Student: What is the target, and where is its site?

Tutor: It is the TnpV protein from Clostridia. The site is mostly helical, with a few loop residues, and the binder is a nanobody. The structures and binding outcomes here all come from computation, not measurement.

Student: Here is the target: MLEEMTYKEVDGLLYPQIEMPDETEDLTKLGKYGRMAMNYLKENEPARYKTLMRFGKMYEKMSAVEEEANQLYDQLEMQYLAKHKPQNPSSTMEMWKIREQAKMQAEEVVLNQIVMRFH

And the starting nanobody, numbered sequentially along its chain: EVQLVESGGGLVQPGGSLRLSCAASGFTFSKNWMSWVRQAPGKGLEWIGRILQSGLTDYNPSLKSLVTISRDNSKNTLYLQMNSLRAEDTATYYCARLVYTLDDDDNVIDVLDYWGQGTTVTVSS

Modelled complex:
């Protein structure tokens, strides 16, 4: 069976025409940290941003960043909650504060170490 | 069981280059951060750098122009490329797995929890 590829002739030579994948739909599936990493590249590393978009590699790269960020976030949040228990287990306000502190600490680390960087 | 095995050390002339390898087993290499550390004879440990799951690297500023860390997740292998070597780069080189945890004061710290046996690099002058 013959390959169905489009070719362009230049000076007697045949070159395959390869279109890069449109990843617009996939990019809408990025979560918080993937989108933050993409925006960071757009604003701070525009040449890198354009390269990833041009070759259709943005989703692959940003979803990997997002997965790594979420993994560390969950680990740090879990460790914090394991070490910090409320003095009054019935206090809804104390539990809320402990959970918010766990999230804030985890996010600060994840943003600094993974998300806001040259990918 | 976690195992890290360094290789590629040996004798090299000043100005030369060398690539060290670290074969990893007993854990999911592609999901872990890794680091290189060295120890010159009679000296303390010196951190060289680290590489994240994604391939991002951070280096000791004093060694940044000398070294490049890379990884091949399909081969479970960590690499250290060293260039323009000098006599002071003579050391035992270790690879290690890097993890983040909370210390007793709830600060997030990094820890090297598993180490290889090391490979020795000698730069003759």
């Amino acid at each position: 069976m013959l390959e169905e590829m489009t070719y362009k002739e230049v000076d007697g030579l045949l070159y395959p025409q390869i279109e890069m994948p449109d990843e617009t739909e996939d990019l809408t599936k990025l979560g918080k940290y993937g989108r933050m990493a993409m925006n960071y590249l757009k604003e701070n590393e525009p040449a890198r941003y354009k390269t990833l978009m041009r070759f259709g590699k943005m989703y692959e790269k940003m979803s990997a960043v997002e997965e790594e960020a979420n993994q560390l976030y969950d680990q740090l949040e879990m460790q914090y909650l394991a070490k910090h228990k409320p003095q009054n287990p019935s206090s809804t306000m104390e539990m809320w504060k402990i959970r918010e502190q766990a999230k804030m600490q985890a996010e600060e680390v994840v943003l600094n170490q993974i998300v806001m960087r040259f990918h | 069981e976690v195992q890290l095995v360094e290789s590629g050390g040996g004798l090299v002339q000043p100005g030369g280059s060398l690539r060290l390898s670290c074969a990893a087993s007993g854990f999911t290499f592609s999901k872990n951060w890794m680091s290189w550390v060295r120890q010159a004879p009679g000296k303390g440990l010196e951190w060289i750098g680290r590489i994240l799951q994604s391939g991002l690297t951070d280096y000791n500023p004093s060694l940044k122009s000398l070294v490049t860390i890379s990884r091949d997740n399909s081969k479970n292998t960590l690499y250290l490329q060293m260039n323009s070597l000098r006599a002071e780069d003579t050391a035992t080189y270790y690879c290690a797995r890097l993890v983040y945890t909370l210390d007793d004061d709830d600060n997030v710290i990094d820890v090297l929890d598993y180490w290889g046996q090391g490979t020795t690099v000698t730069v003759s002058s």

Calling the best design so far the parent sequence, what do the binder edits L56V and D58Q do?

Tutor: In CDR2, Leu56 rests against target Arg117, and Asp58 forms a salt bridge with it. Predicted binding is greatly reduced, with no reliable pose. Shortening the leucine and removing the charge may both loosen the hold on that arginine.

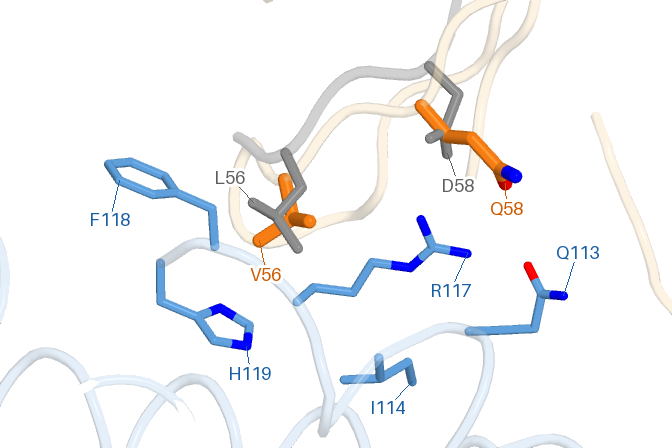
L56V and D58Q near target Arg117 and His119, with old side chains gray, new ones orange and target residues blue. In every panel, a dashed line is a polar contact in that particular model; a bond that most other predictions lack is treated as absent in the text.

Student: What about L52I with D103I?

Tutor: Leu52 in CDR2 lies against target Glu68, while Asp103 in CDR3 has a backbone hydrogen bond to target Lys83. This variant is a far poorer predicted binder. Its placement is uncertain, and neither edit can be blamed alone.

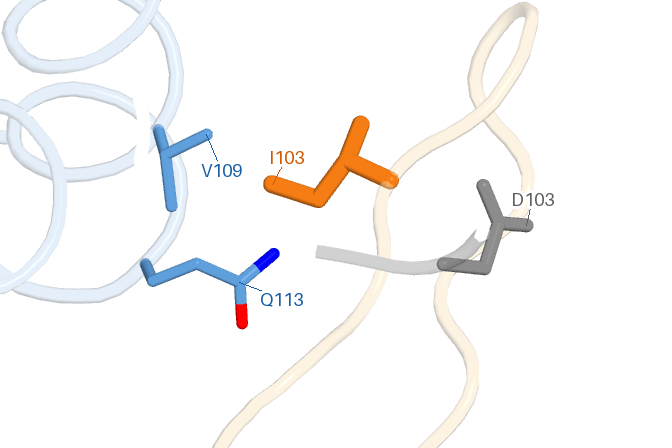
D103I overlaid on the parent's pose, near target Val109 and Gln113.

Student: And S54I?

Tutor: Ser54 in CDR2 makes backbone and side-chain hydrogen bonds to target Glu68. The modelled interaction gets stronger, and this becomes the parent sequence. Ile54 keeps the backbone bond and nestles against target Ala64, Val65 and Glu68. Covering that small nonpolar patch apparently outweighs the hydroxyl's lost bond.

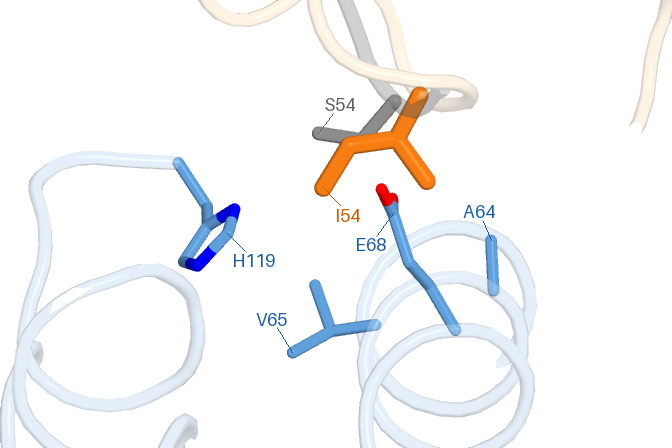
S54I beside target Ala64, Val65 and Glu68.

Student: How does Q53K with I54G fare?

Tutor: Gln53 in CDR2 touches target Glu68 and has a backbone hydrogen bond to it, while Ile54 covers the patch. The pair is predicted to diminish binding sharply, leaving no trustworthy pose. Glycine has no side chain to bury and may make the loop floppier, though Lys53 could also contribute.

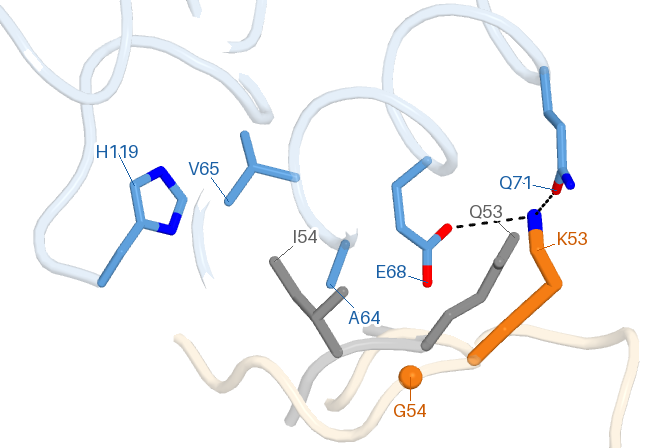
Q53K and I54G near target Val65, Glu68 and Gln71.

Student: Suppose the edits are L52K and I54K?

Tutor: Both original residues contact target Glu68, with Ile54 also reaching Ala64 and Val65. The modelled interaction gets much weaker, and no clear arrangement emerges. Despite the acidic neighbor, burying lysines here probably costs too much in lost hydration.

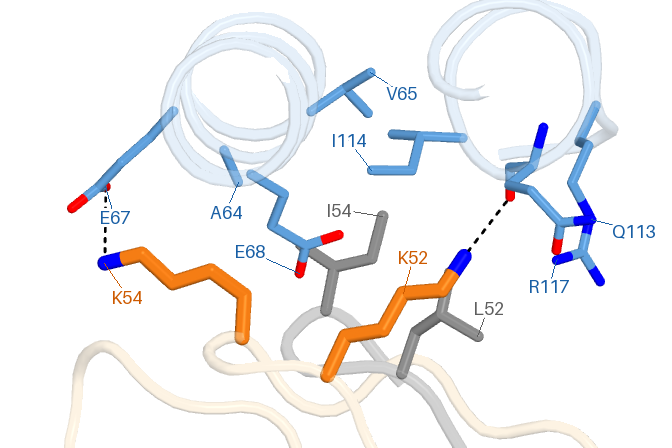
L52K and I54K near target Glu67, Glu68 and Ile114.

Student: And Q53L with I54K?

Tutor: Gln53 and Ile54 each lean on target Glu68 and make a backbone hydrogen bond to it. Predicted binding is reduced. Leu53 preserves those contacts, and Lys54 gains a salt bridge to target Glu67 but leaves Val65. Binder Lys31 also loses a backbone bond to target Gln71. The new charge pair seems insufficient compensation.

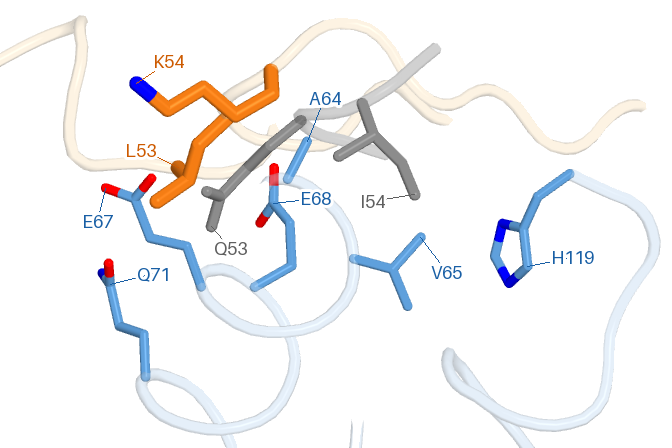
Q53L and I54K with target Val65, Glu67, Glu68 and Gln71.

Student: What does I54Q do?

Tutor: It replaces the isoleucine lying across target Ala64, Val65 and Glu68, and the result is a poorer predicted binder. Gln54 retains the Ala64 contact and the backbone bond only. Binder Gln53 gains a hydrogen bond to target Gln71 as Lys31 loses its own. A polar amide likely suits the patch less well.

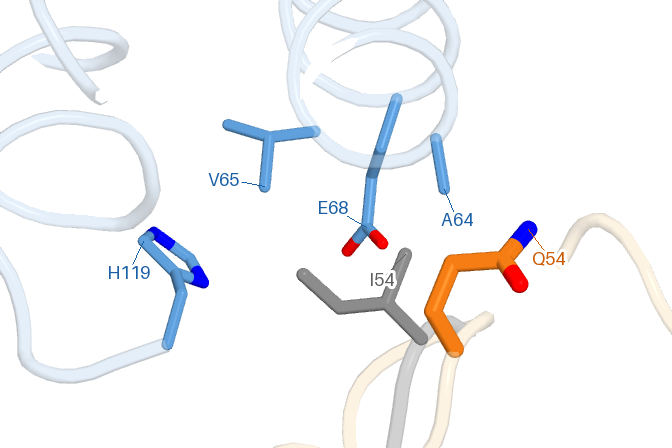
I54Q beside target Ala64, Val65 and Glu68.

Student: What happens with L56Q and D58S?

Tutor: In the parent sequence, Leu56 touches target Arg117 and His119, and Asp58 pairs with Arg117. Predicted binding is severely reduced, without a dependable pose. As with the earlier pair here, the likely cost is losing nonpolar contact, the opposite charge, or both.

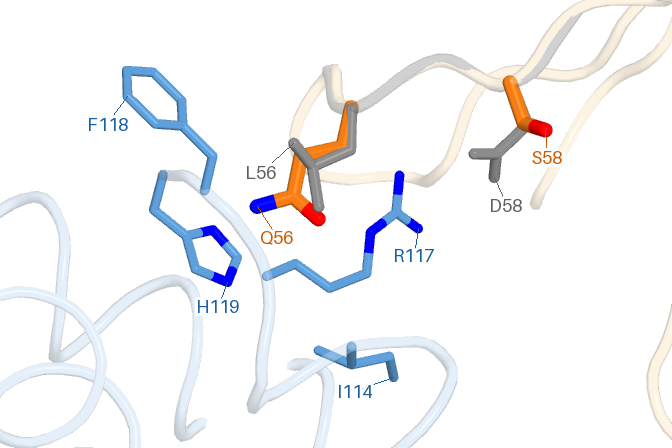
L56Q and D58S overlaid on the parent's pose, near target Arg117 and His119.

Student: How about T101E and L102S in CDR3?

Tutor: Thr101 hydrogen-bonds to target Gln79. Leu102 has a backbone bond to that glutamine and sits among target Gln79, Tyr80 and Lys83. These edits are predicted to destabilize the complex greatly, and its geometry is unclear. Serine probably cannot fill the leucine's space, and the added charge may matter too.

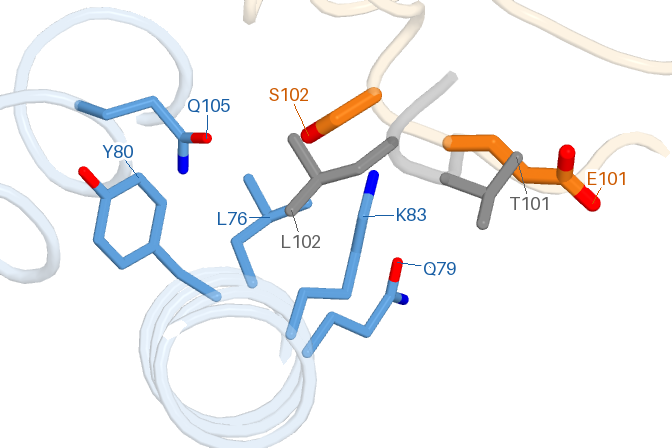
T101E and L102S overlaid on the parent's pose, near target Gln79, Tyr80 and Lys83.

Student: And D103E alone?

Tutor: Asp103 supplies a backbone hydrogen bond to target Lys83. The modelled interaction gets far weaker, with no convincing placement. That contact doesn't explain it, since glutamate has the same backbone and charge. Perhaps aspartate helps shape the loop, which would also fit the variant containing D103I.

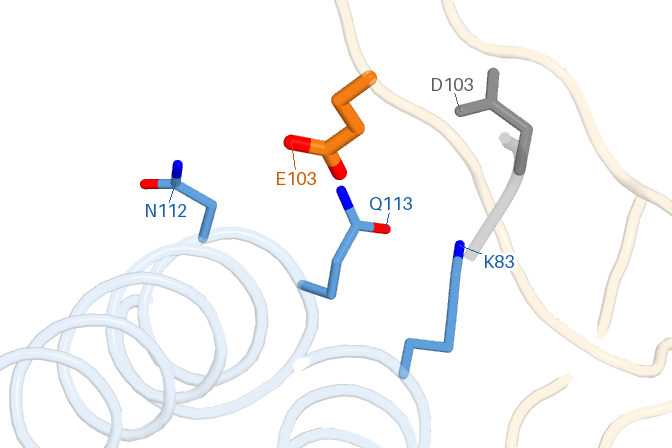
D103E overlaid on the parent's pose, with target Lys83, Asn112 and Gln113.

Student: What comes of L102T with D106T?

Tutor: Leu102 lies against target Gln79, Tyr80 and Lys83, while Asp106, also in CDR3, forms a salt bridge with Lys83 and a hydrogen bond with His84. This is a much poorer predicted binder that cannot be positioned reliably. Threonine offers neither leucine's reach nor aspartate's charge, and either loss could be responsible.

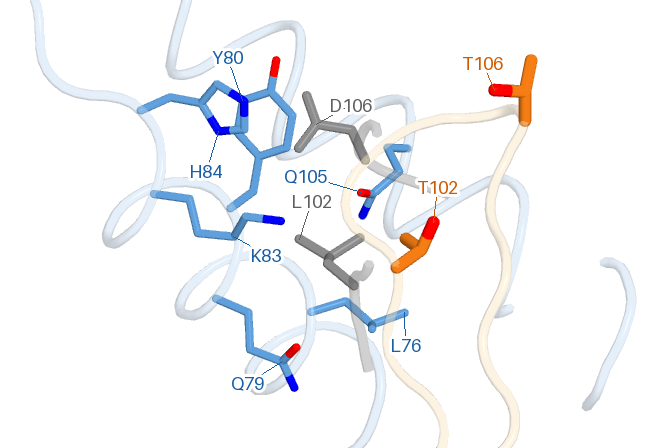
L102T and D106T overlaid on the parent's pose, near target Tyr80, Lys83 and His84.

Student: What about W33Q with T101V?

Tutor: Trp33 in CDR1 hydrogen-bonds to target Glu68 and contacts Leu72 and Ile114, while Thr101 bonds to target Gln79. Predicted binding is greatly improved, so both edits join the parent sequence. Gln33 keeps the Glu68 bond, Val101 only grazes Gln79, and binder Leu52 now reaches target Ile114. Meanwhile, binder Ile54 stops packing against Glu68, and binder Tyr100 loses its contact with target Val109 and its hydrogen bond to Gln113. These contacts don't readily explain the gain. Removing the bulky ring may let the loops settle, but neither edit is tested alone.

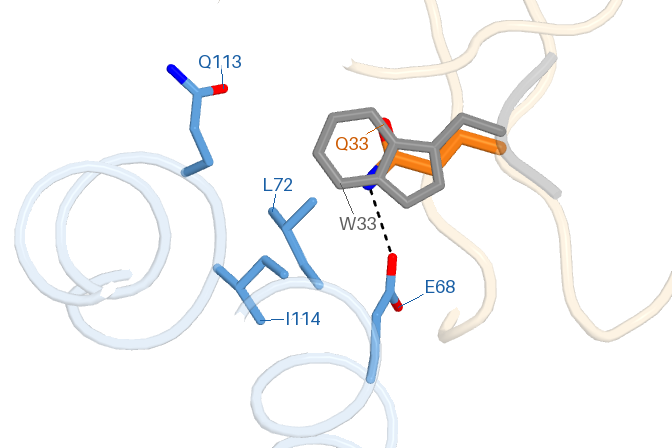
W33Q near target Glu68, Leu72 and Ile114.

Student: And R50T with L52H?

Tutor: Arg50 in CDR2 hydrogen-bonds to target Gln113, close to the like-charged target Arg117. Leu52 touches target Glu68 and Ile114. The pair is predicted to diminish binding heavily, and the pose becomes uncertain. Any relief of repulsion seems outweighed by losing arginine's bond or leucine's fit.

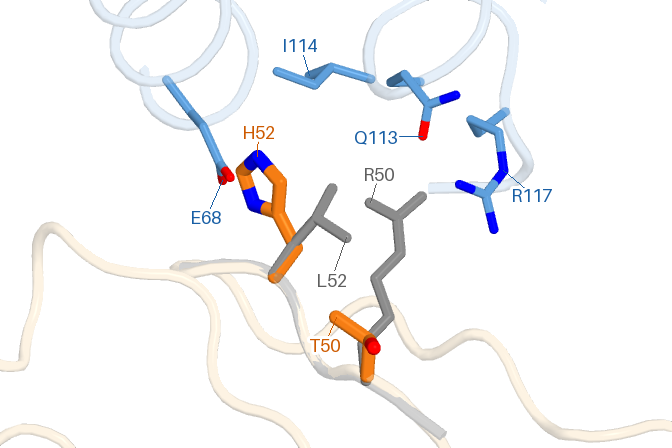
R50T and L52H overlaid on the parent's pose, near target Glu68, Gln113, Ile114 and Arg117.

Student: How do Y100I and V108A fare?

Tutor: In CDR3, Tyr100 now contacts target Leu72 and Gln113, with a backbone bond to Gln79, and Val108 touches target Leu76 and Val109. The edits are predicted to stabilize the complex, and both are carried forward. Ile100 keeps Leu72 and the backbone bond, and Ala108 keeps Val109. Binder Leu102 gains contact with target Leu76 and Gln105, and binder Thr57 gains a backbone bond to target Arg117. The smaller side chains may together allow closer seating.

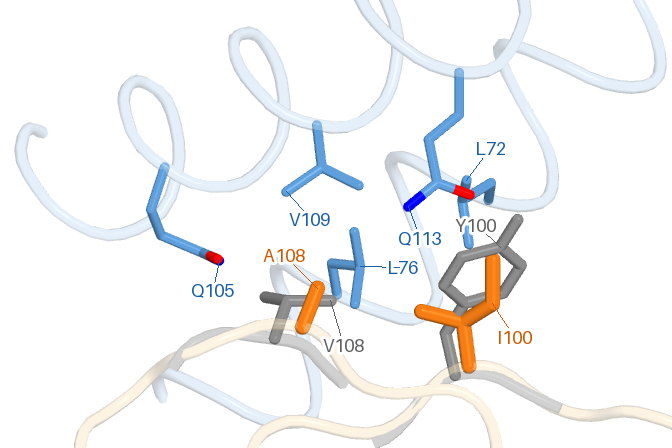
Y100I and V108A among target Leu72, Leu76, Val109 and Gln113.

Student: What does I54K do in this parent sequence?

Tutor: Ile54 covers target Ala64 and Val65, with its backbone bond to Glu68. The modelled interaction gets much weaker. Lys54 keeps that bond, touches Ala64 and Glu68, and pairs with target Glu67, but gives up Val65, while binder Gln33 loses its bond to Glu68. Here the edit stands alone, suggesting that nonpolar coverage is worth more than the salt bridge.

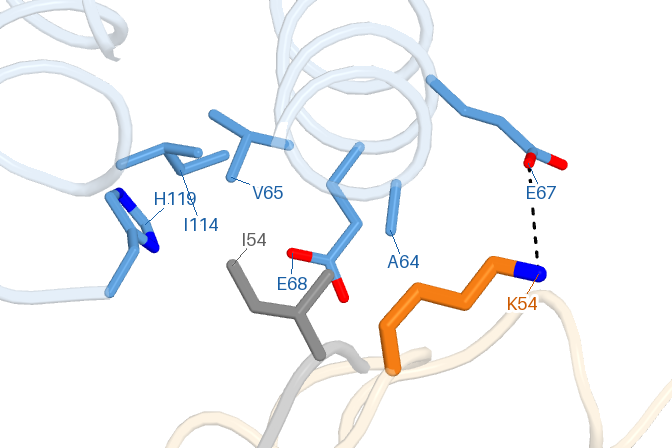
I54K beside target Ala64, Val65, Glu67 and Glu68.

Student: Which design is best overall?

Tutor: The one carrying W33Q, S54I, Y100I, T101V and V108A. It is a far better predicted binder than the start, with a confidently modelled interface.

Its sequence is: EVQLVESGGGLVQPGGSLRLSCAASGFTFSKNQMSWVRQAPGKGLEWIGRILQIGLTDYNPSLKSLVTISRDNSKNTLYLQMNSLRAEDTATYYCARLVIVLDDDDNAIDVLDYWGQGTTVTVSS

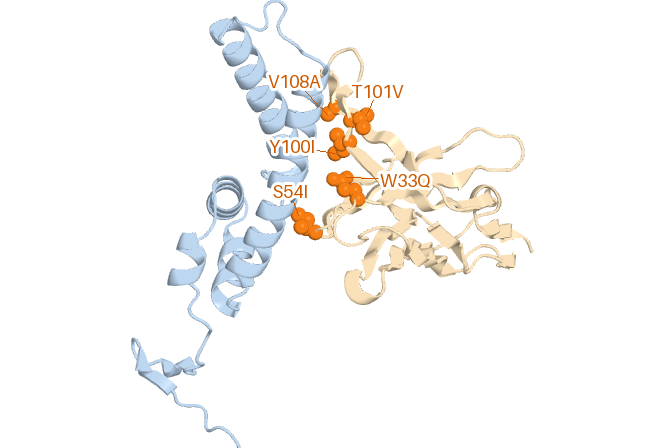
The whole final complex, with the target pale blue, the binder pale orange and side chains that differ from the start as orange spheres.

Student: So what does this target want from a binder?

Tutor: The predictions favor an interface carried by CDR2 and CDR3. The clearest preferences are nonpolar Ile54 over target Ala64 and Val65, and aspartate rather than glutamate at binder position 103.

Evidence from paired edits favors keeping the binder's leucines: Leu52 against target Glu68 and Ile114, Leu56 against Arg117 and His119, and Leu102 among Leu76, Gln79, Tyr80 and Gln105. It likewise supports acidic Asp58 and Asp106 facing target Arg117 and Lys83, and Arg50 bonding to target Gln113. Less bulk appears welcome elsewhere in the binder: Gln33, still bonded to target Glu68, is favored together with Val101, as is Ile100 with Ala108.

The predictions argue against lysine or glutamine at binder position 54, against making those leucines shorter or polar, and against neutralizing the aspartates that face the target's basic residues.